Designing a nanobody against a cyanobacterial DUF4325 protein

The site on this DUF4325 domain-containing protein from Cyanophyceae posed a mixed chemical problem. Its largely helical surface set aromatic side chains among serines and charged residues, so a binder had to cover greasy patches without stranding polar groups away from water. All structures and binding outcomes here were predicted by computation, not measured.

Target sequence: MSFLTSLPPTAEDTMAIVVTEVIGHNLCIASEDGEKVCDRITAAFNSGKKVMLSFRDTQEVTSAFLADAIGHLYALFPDEQIEENLTVVDIEPRDAADLKSTIHWVKEYLKDPQRFKSAAQEAFGEDYE

Starting nanobody: QWQLVESGGGLVQAGGSLRLSCTASGFGKRIVGMGWYRQTAGNEREWVAAILPSGEPIYADSVKGRFTISRDNAKNTVYLQMNSLKPEDTAVYYCAAVGFVKKPGFGFYMYWGQGTPVTVSS

Folding the sequences together gives this model.
Amino acid sequence: MSFLTSLPPTAEDTMAIVVTEVIGHNLCIASEDGEKVCDRITAAFNSGKKVMLSFRDTQEVTSAFLADAIGHLYALFPDEQIEENLTVVDIEPRDAADLKSTIHWVKEYLKDPQRFKSAAQEAFGEDYE
Amino acid sequence: QWQLVESGGGLVQAGGSLRLSCTASGFGKRIVGMGWYRQTAGNEREWVAAILPSGEPIYADSVKGRFTISRDNAKNTVYLQMNSLKPEDTAVYYCAAVGFVKKPGFGFYMYWGQGTPVTVSS
Repeated sequence: MSFLTSLPPTAEDTMAIVVTEVIGHNLCIASEDGEKVCDRITAAFNSGKKVMLSFRDTQEVTSAFLADAIGHLYALFPDEQIEENLTVVDIEPRDAADLKSTIHWVKEYLKDPQRFKSAAQEAFGEDYE
Repeated sequence: QWQLVESGGGLVQAGGSLRLSCTASGFGKRIVGMGWYRQTAGNEREWVAAILPSGEPIYADSVKGRFTISRDNAKNTVYLQMNSLKPEDTAVYYCAAVGFVKKPGFGFYMYWGQGTPVTVSS
């Protein structure tokens, strides 16, 4: 299509990213693994691409992983950009519900992060890690 | 060895009321928010209501004006008062708890109860 040669390179290209290929295994638990996924999505967004993120063949998916992999994007990009340019596929219904809940709480955190930190300090004290 | 113990579900006629409760125990001092989700057959789990760390209640649009969430901070218990129930409110209702820690990443942890079924008959 000749219009593609006349468009900015950012138009409508979609990159497929498979979680298990990014992290090298199927247990979506560790914070480090979540950050790897976030970094790959970030790189794609900075290249002007949309992302199709596939959870095929994942075995365990935790809310901590989802917060680091996907929730973190809401600290880096406008909500509208994420919601228009990220599509999640091949995700089990329970994990999809977990993802939606996690994004909800991350958005609440980002409105006033100090409020969450103060509540955790009050509940756990300053020195928990 | 944490627990979220839900109660109060059951069968009720349309227009009726139910009060759900959920008590968090064994978490130590890690719970900073609590809320309710529900799941209908063949659908994904959806958010219903929550108490934010500030104590502010928030609601999904589908339940505003009919449901009221409240929290007893001394007991780590939340209540969901469900009034003017409709058949479309029929679902398994899940208590959720949110923890926040200073670990790497965002430090959010979600914990789920076993669910309590609610059936609203016409």

Numbering runs sequentially along each chain, not by an antibody scheme. Every change was made in the nanobody, on the best version so far, called the working design.

1. The first round made Tyr109Gln in CDR3, where the tyrosine had rested against target Ala64. Taken alone, this variant was predicted to bind more tightly, and it became the working design. Glutamine hydrogen-bonded to target Ser63 and the backbone of Ala64, probably suiting this polar spot better than a ring did.

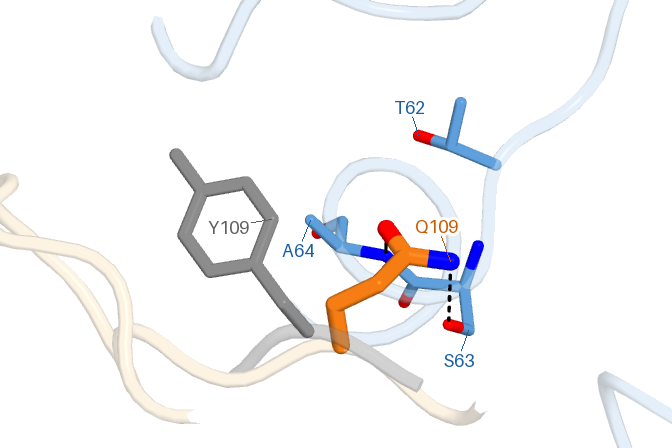
Tyr109Gln, with the old side chain in gray, the new one in orange, and target Thr62, Ser63 and Ala64 in blue. Only one of the repeated predictions is pictured each time, with dashes for its possible hydrogen bonds; only those that persist from model to model count as bonds in the text.

2. Phe100Ile + Gln109Ser altered that glutamine and a CDR3 ring touching target Phe116, Ala120 and Phe124. Predicted binding went down, and the pair was dropped. Isoleucine traded target Phe116 for Tyr128, while serine seemed too short to keep the glutamine's hydrogen bonds. Either loss could have been responsible.

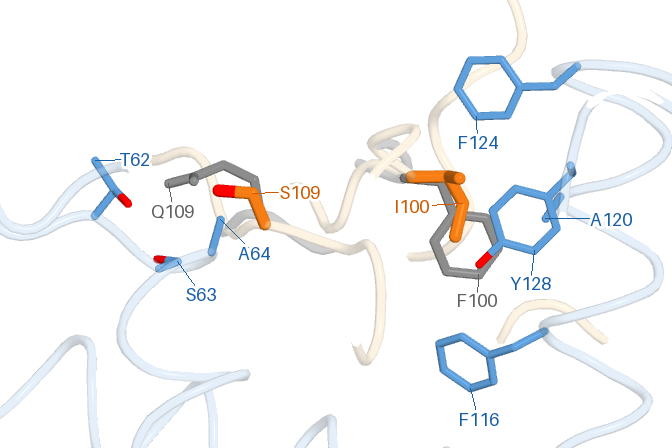
Phe100Ile + Gln109Ser with target Ser63, Ala64, Phe116, Ala120, Phe124 and Tyr128.

3. Arg30Phe + Ile58Arg replaced a CDR1 arginine lying on target Phe124 and a CDR2 isoleucine lying on target Glu108. The affinity prediction came back lower, so neither was kept. Phe30 only grazed the target. Arg58 formed a salt bridge with Glu108 but sat near target Lys111, whose like charge may have offset the benefit.

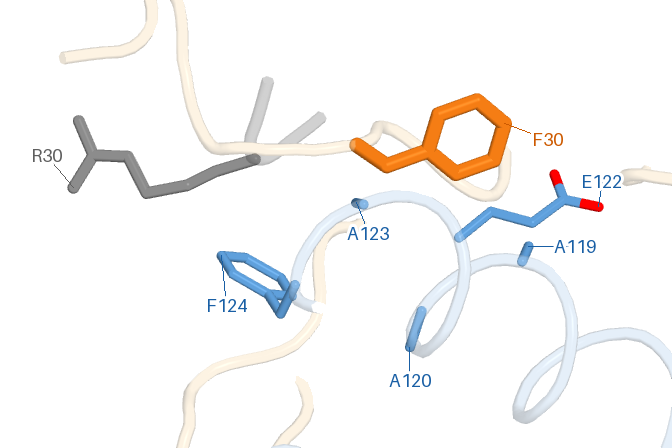
Arg30Phe beside target Ala123 and Phe124.

4. Pro53Gly + Ser54Asn changed neighbouring CDR2 residues that touched target Phe116 and Arg115, respectively. The result was a tighter binder in the model, and both changes were carried forward. Each new residue hydrogen-bonded backbone to backbone with Arg115, and binder Leu52 reached Phe116 as binder Phe100 left it. Removing proline frees a backbone NH and loosens a loop, which may have allowed this pairing, though neither change was tested alone.

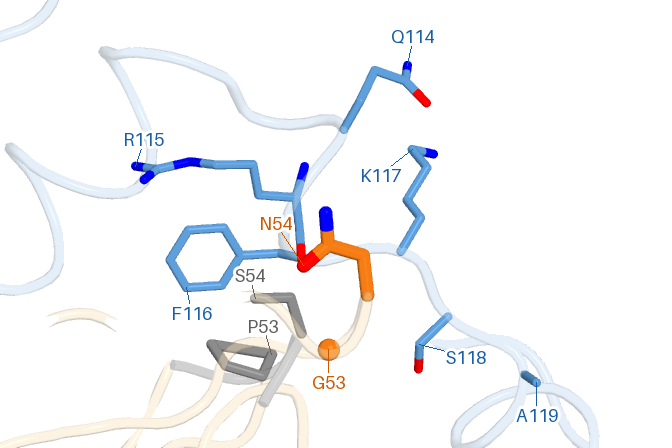
Pro53Gly + Ser54Asn along target Gln114 to Ala119.

5. Ile58His put an imidazole in place of the isoleucine against target Glu108. On its own, this change was expected to weaken binding greatly, and it was discarded. The complex could not be modelled reliably, leaving no contacts to explain the drop.

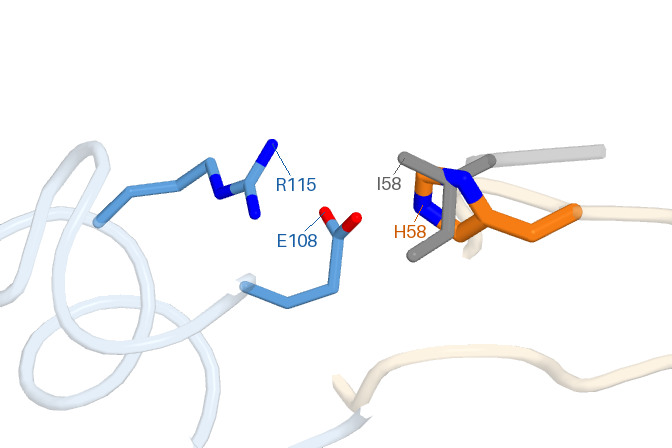
Ile58His with target Glu108 and Arg115.

6. Val101Arg + Phe106Met both fell in CDR3. The valine had only brushed the target, whereas the phenylalanine lay against target Gly71, His72, Ala75, Val106, Tyr109 and Leu110. Computed binding went up, and the pair joined the working design. Met106 settled against target Ala67, His72 and Val106 and kept the backbone hydrogen bond to target Asp68. Arg101 found no lasting partner, while binder Ile58 and Phe100 gained contact with target Trp105. Flexible methionine may have let the interface seat better, but a contribution from the arginine could not be excluded.

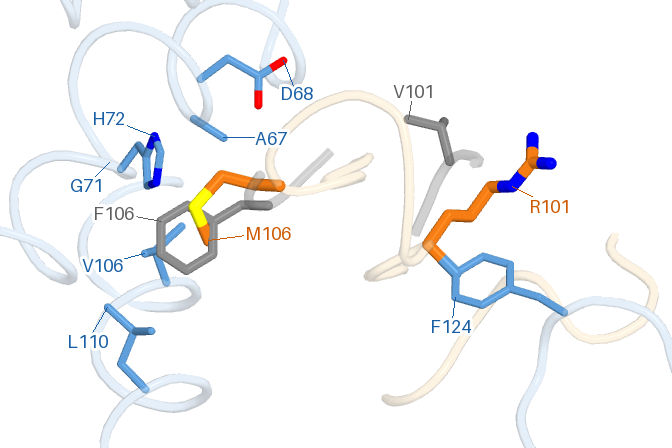
Val101Arg + Phe106Met with target Ala67, Asp68, His72, Val106 and Phe124.

7. Met106Ile exchanged the methionine on target Ala67, His72 and Val106 for a branched residue of similar size. The affinity forecast fell, so methionine stayed. Isoleucine still reached His72 and Val106 but lost Ala67 and the backbone bond to target Asp68. Branching next to the backbone probably fitted this spot poorly.

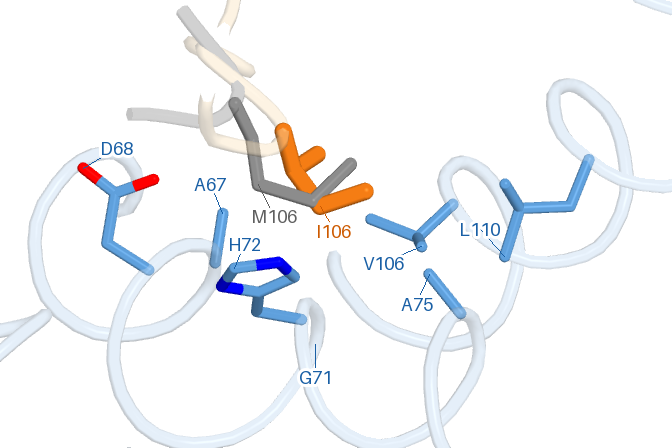
Met106Ile among target Ala67, Asp68, His72 and Val106.

8. Val98Ile + Gly105Arg changed a CDR3 valine on target Trp105 and a glycine whose backbone bonded to target Ser31 and Glu35. This pair gave a looser predicted binder and was set aside. Ile98 stayed on Trp105, and Arg105 made salt bridges to target Glu35 and Asp39 and a hydrogen bond to target His72. However, the glycine's backbone bonds disappeared and binder Phe100 came off Trp105, losses that may have outweighed the new charge pairing.

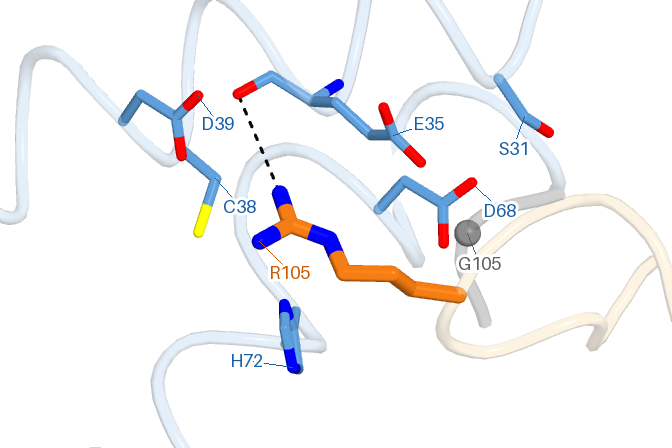
Gly105Arg with target Ser31, Glu35, Asp39 and His72.

9. Asn54Glu + Arg101Met replaced the asparagine paired with target Arg115 and an arginine with no stable contact. This variant was predicted to bind far less tightly and was not kept. The nanobody shifted, both new residues only skimmed the target, and binder positions 53 and 54 lost their backbone bonds to Arg115. That loss was a plausible cause, and glutamate formed no salt bridge to compensate.

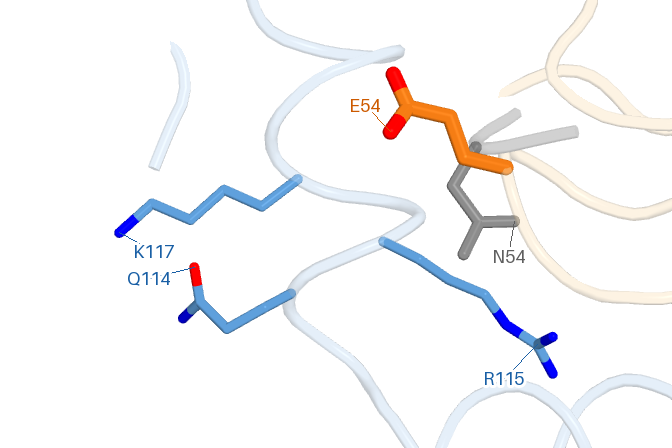
Asn54Glu near target Gln114, Arg115 and Lys117.

10. Phe100Ile by itself removed a ring that now touched target Trp105, Val106, Tyr109 and Phe116. Modelled binding went down, and phenylalanine was retained. Of those partners isoleucine held only Tyr109, suggesting that it took a broad ring to span this largely aromatic patch.

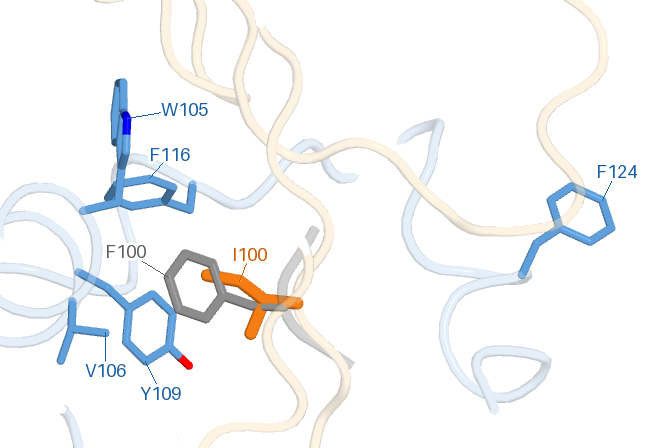
Phe100Ile with target Trp105, Val106, Tyr109 and Phe116.

11. Val32Asp placed a charge in CDR1, where valine had leaned on target Phe116. Predicted affinity came back higher, and the change entered the working design. Aspartate kept the Phe116 contact and added a hydrogen bond to target Gln121, the likely source of the gain.

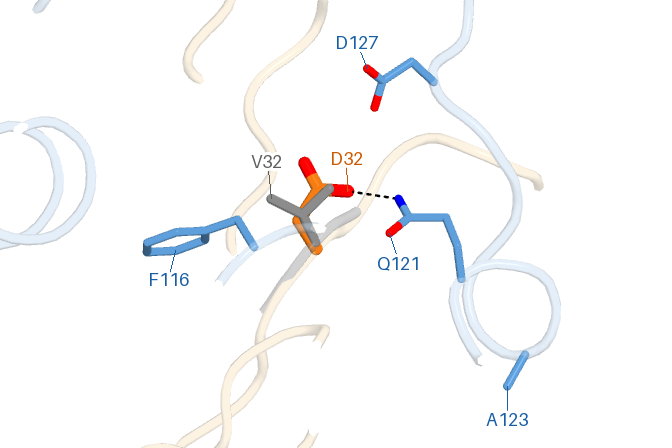
Val32Asp beside target Phe116 and Gln121.

12. Gly28Arg + Met106His changed a CDR1 glycine with no regular partner and the methionine on target Ala67, His72 and Val106. The resulting binder was computed to be looser, and both changes were dropped. Arg28 found no partner either, while His106 lost the methionine's packing and its backbone bond to target Asp68, making histidine the likelier cause.

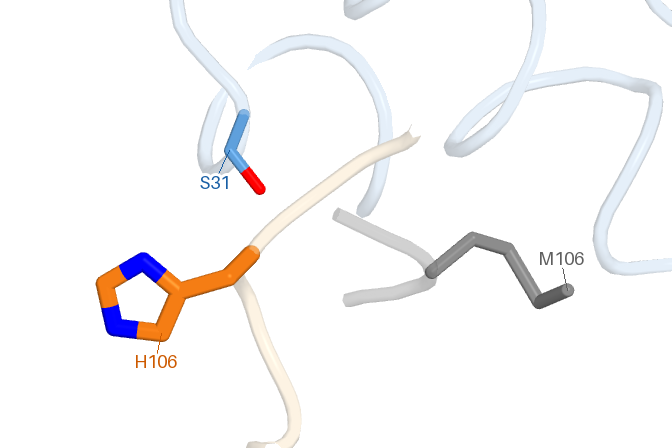
Met106His near target Ser31, with the old binder laid onto the new pose.

13. Ile58His + Val98Met replaced residues resting on target Glu108 and Trp105, respectively. Taken together, they were expected to weaken binding, and the working design stood. Met98 stayed on Trp105, but His58 left Glu108. In the binder's framework, Glu44 lost its salt bridge to target Lys100 and Trp47 lost target His104, so the cost may have been spread across the interface.

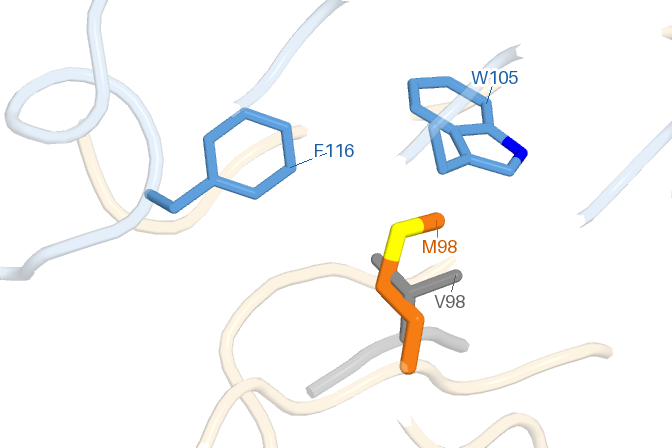
Val98Met with target Trp105 and Phe116.

14. Pro104Gly removed a CDR3 proline that sat against target Ser31. Predicted binding stayed about level, and the change was not adopted. Glycine made only glancing contact with target Ser31 and Glu35, so the proline's packing probably contributed little.

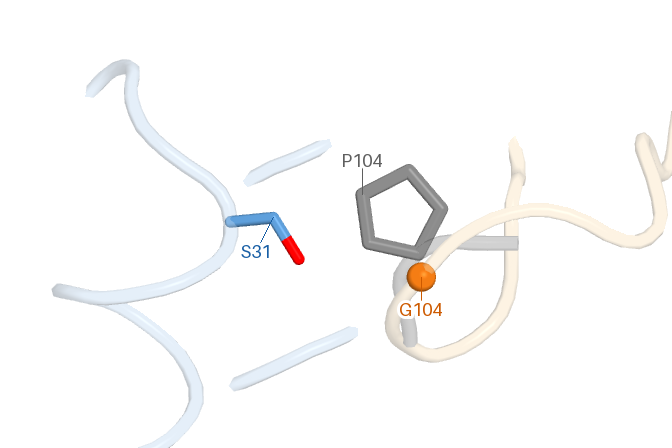
Pro104Gly next to target Ser31.

15. Phe100Ile + Met106Asn changed both the ring on the target's aromatic patch and the methionine on target Ala67, His72 and Val106. The computed affinity dropped, and neither was kept. In a shifted pose, Ile100 lost target Trp105 and Val106, while Asn106 held only His72, gaining a hydrogen bond to it. That bond apparently could not repay the lost nonpolar contact.

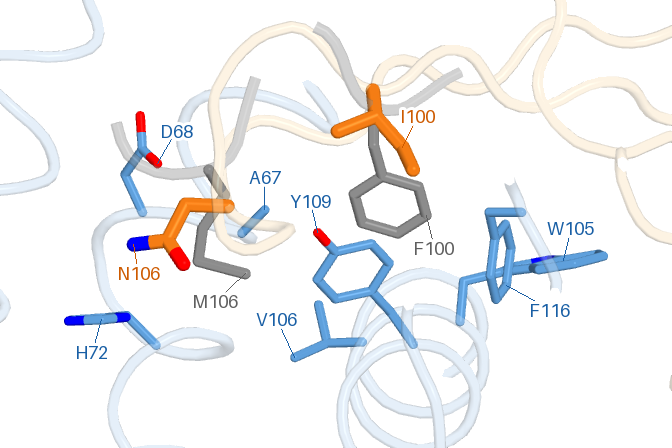
Phe100Ile + Met106Asn with target His72, Trp105, Val106, Tyr109 and Phe116.

16. Ala50Met enlarged a CDR2 residue touching target Trp105. The result was modelled as about as tight a binder as the working design, which kept its alanine. Met50 and binder Trp47 both lay on Trp105, but binder Ile58 lost target Glu108 and binder Met106 lost target Val106. Gains and losses may have cancelled.

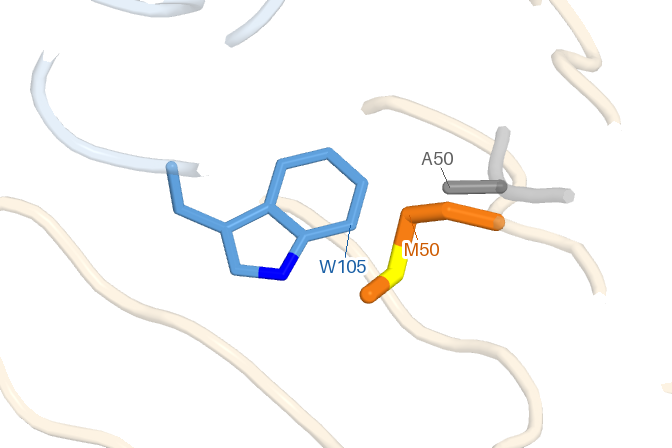
Ala50Met against target Trp105.

17. Ile31Gln altered a CDR1 residue with no persistent target contact. Taken alone, it was predicted to bind about as tightly as the working design, and it was not carried forward. Glutamine did not engage the target either, which probably explained the indifference.

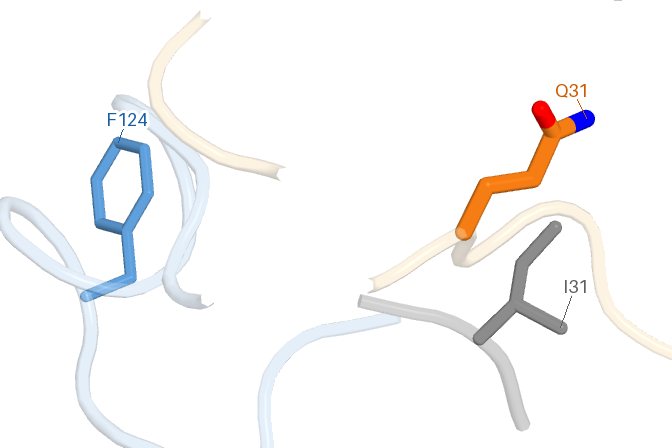
Ile31Gln with target Phe124.

The best design overall emerged in round 11 and carried Val32Asp + Pro53Gly + Ser54Asn + Val101Arg + Phe106Met + Tyr109Gln. It was predicted to bind far better than the starting nanobody, and its interface was modelled with confidence.

Final sequence: QWQLVESGGGLVQAGGSLRLSCTASGFGKRIDGMGWYRQTAGNEREWVAAILGNGEPIYADSVKGRFTISRDNAKNTVYLQMNSLKPEDTAVYYCAAVGFRKKPGMGFQMYWGQGTPVTVSS

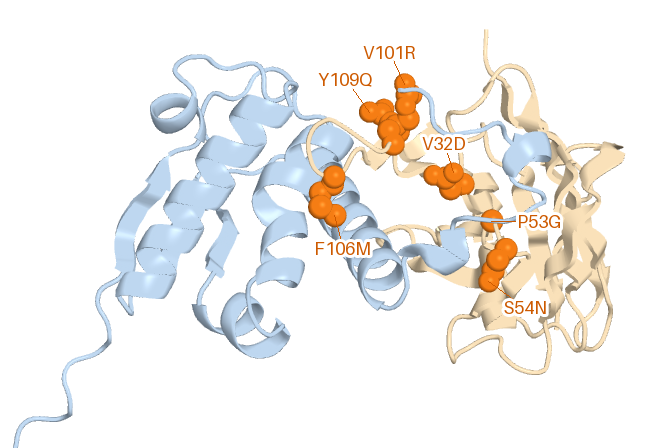
The whole final complex, with the target in pale blue, the binder in pale orange and the side chains that differ from the start as orange spheres.

For this target, the predictions favored a nonpolar core around target Trp105, covered by binder Ala50, Leu52, Val98, Phe100, Phe108 and Met110. Binder position 100 did best with its aromatic ring. Position 106 did best with flexible, unbranched methionine, its backbone bonded to target Asp68.

Around that core, they favored well-placed hydrogen bonds: binder Asp32 to target Gln121, and the backbones of binder Gly53 and Asn54 to target Arg115. Glutamine at binder position 109 also helped, although its early bonds were not evident in the final complex. The best design retained Gly105 bonded to target Ser31, Ile58 on target Glu108, and Glu44 paired with target Lys100.

The predictions argued against isoleucine at binder positions 100 and 106 and histidine at 58. Polar residues at 106, glutamate at 54 and arginine at 58 or 105 also looked unfavorable, though each was tried only alongside another change. Designs that gained salt bridges while giving up existing packing or backbone bonds were predicted to bind less well.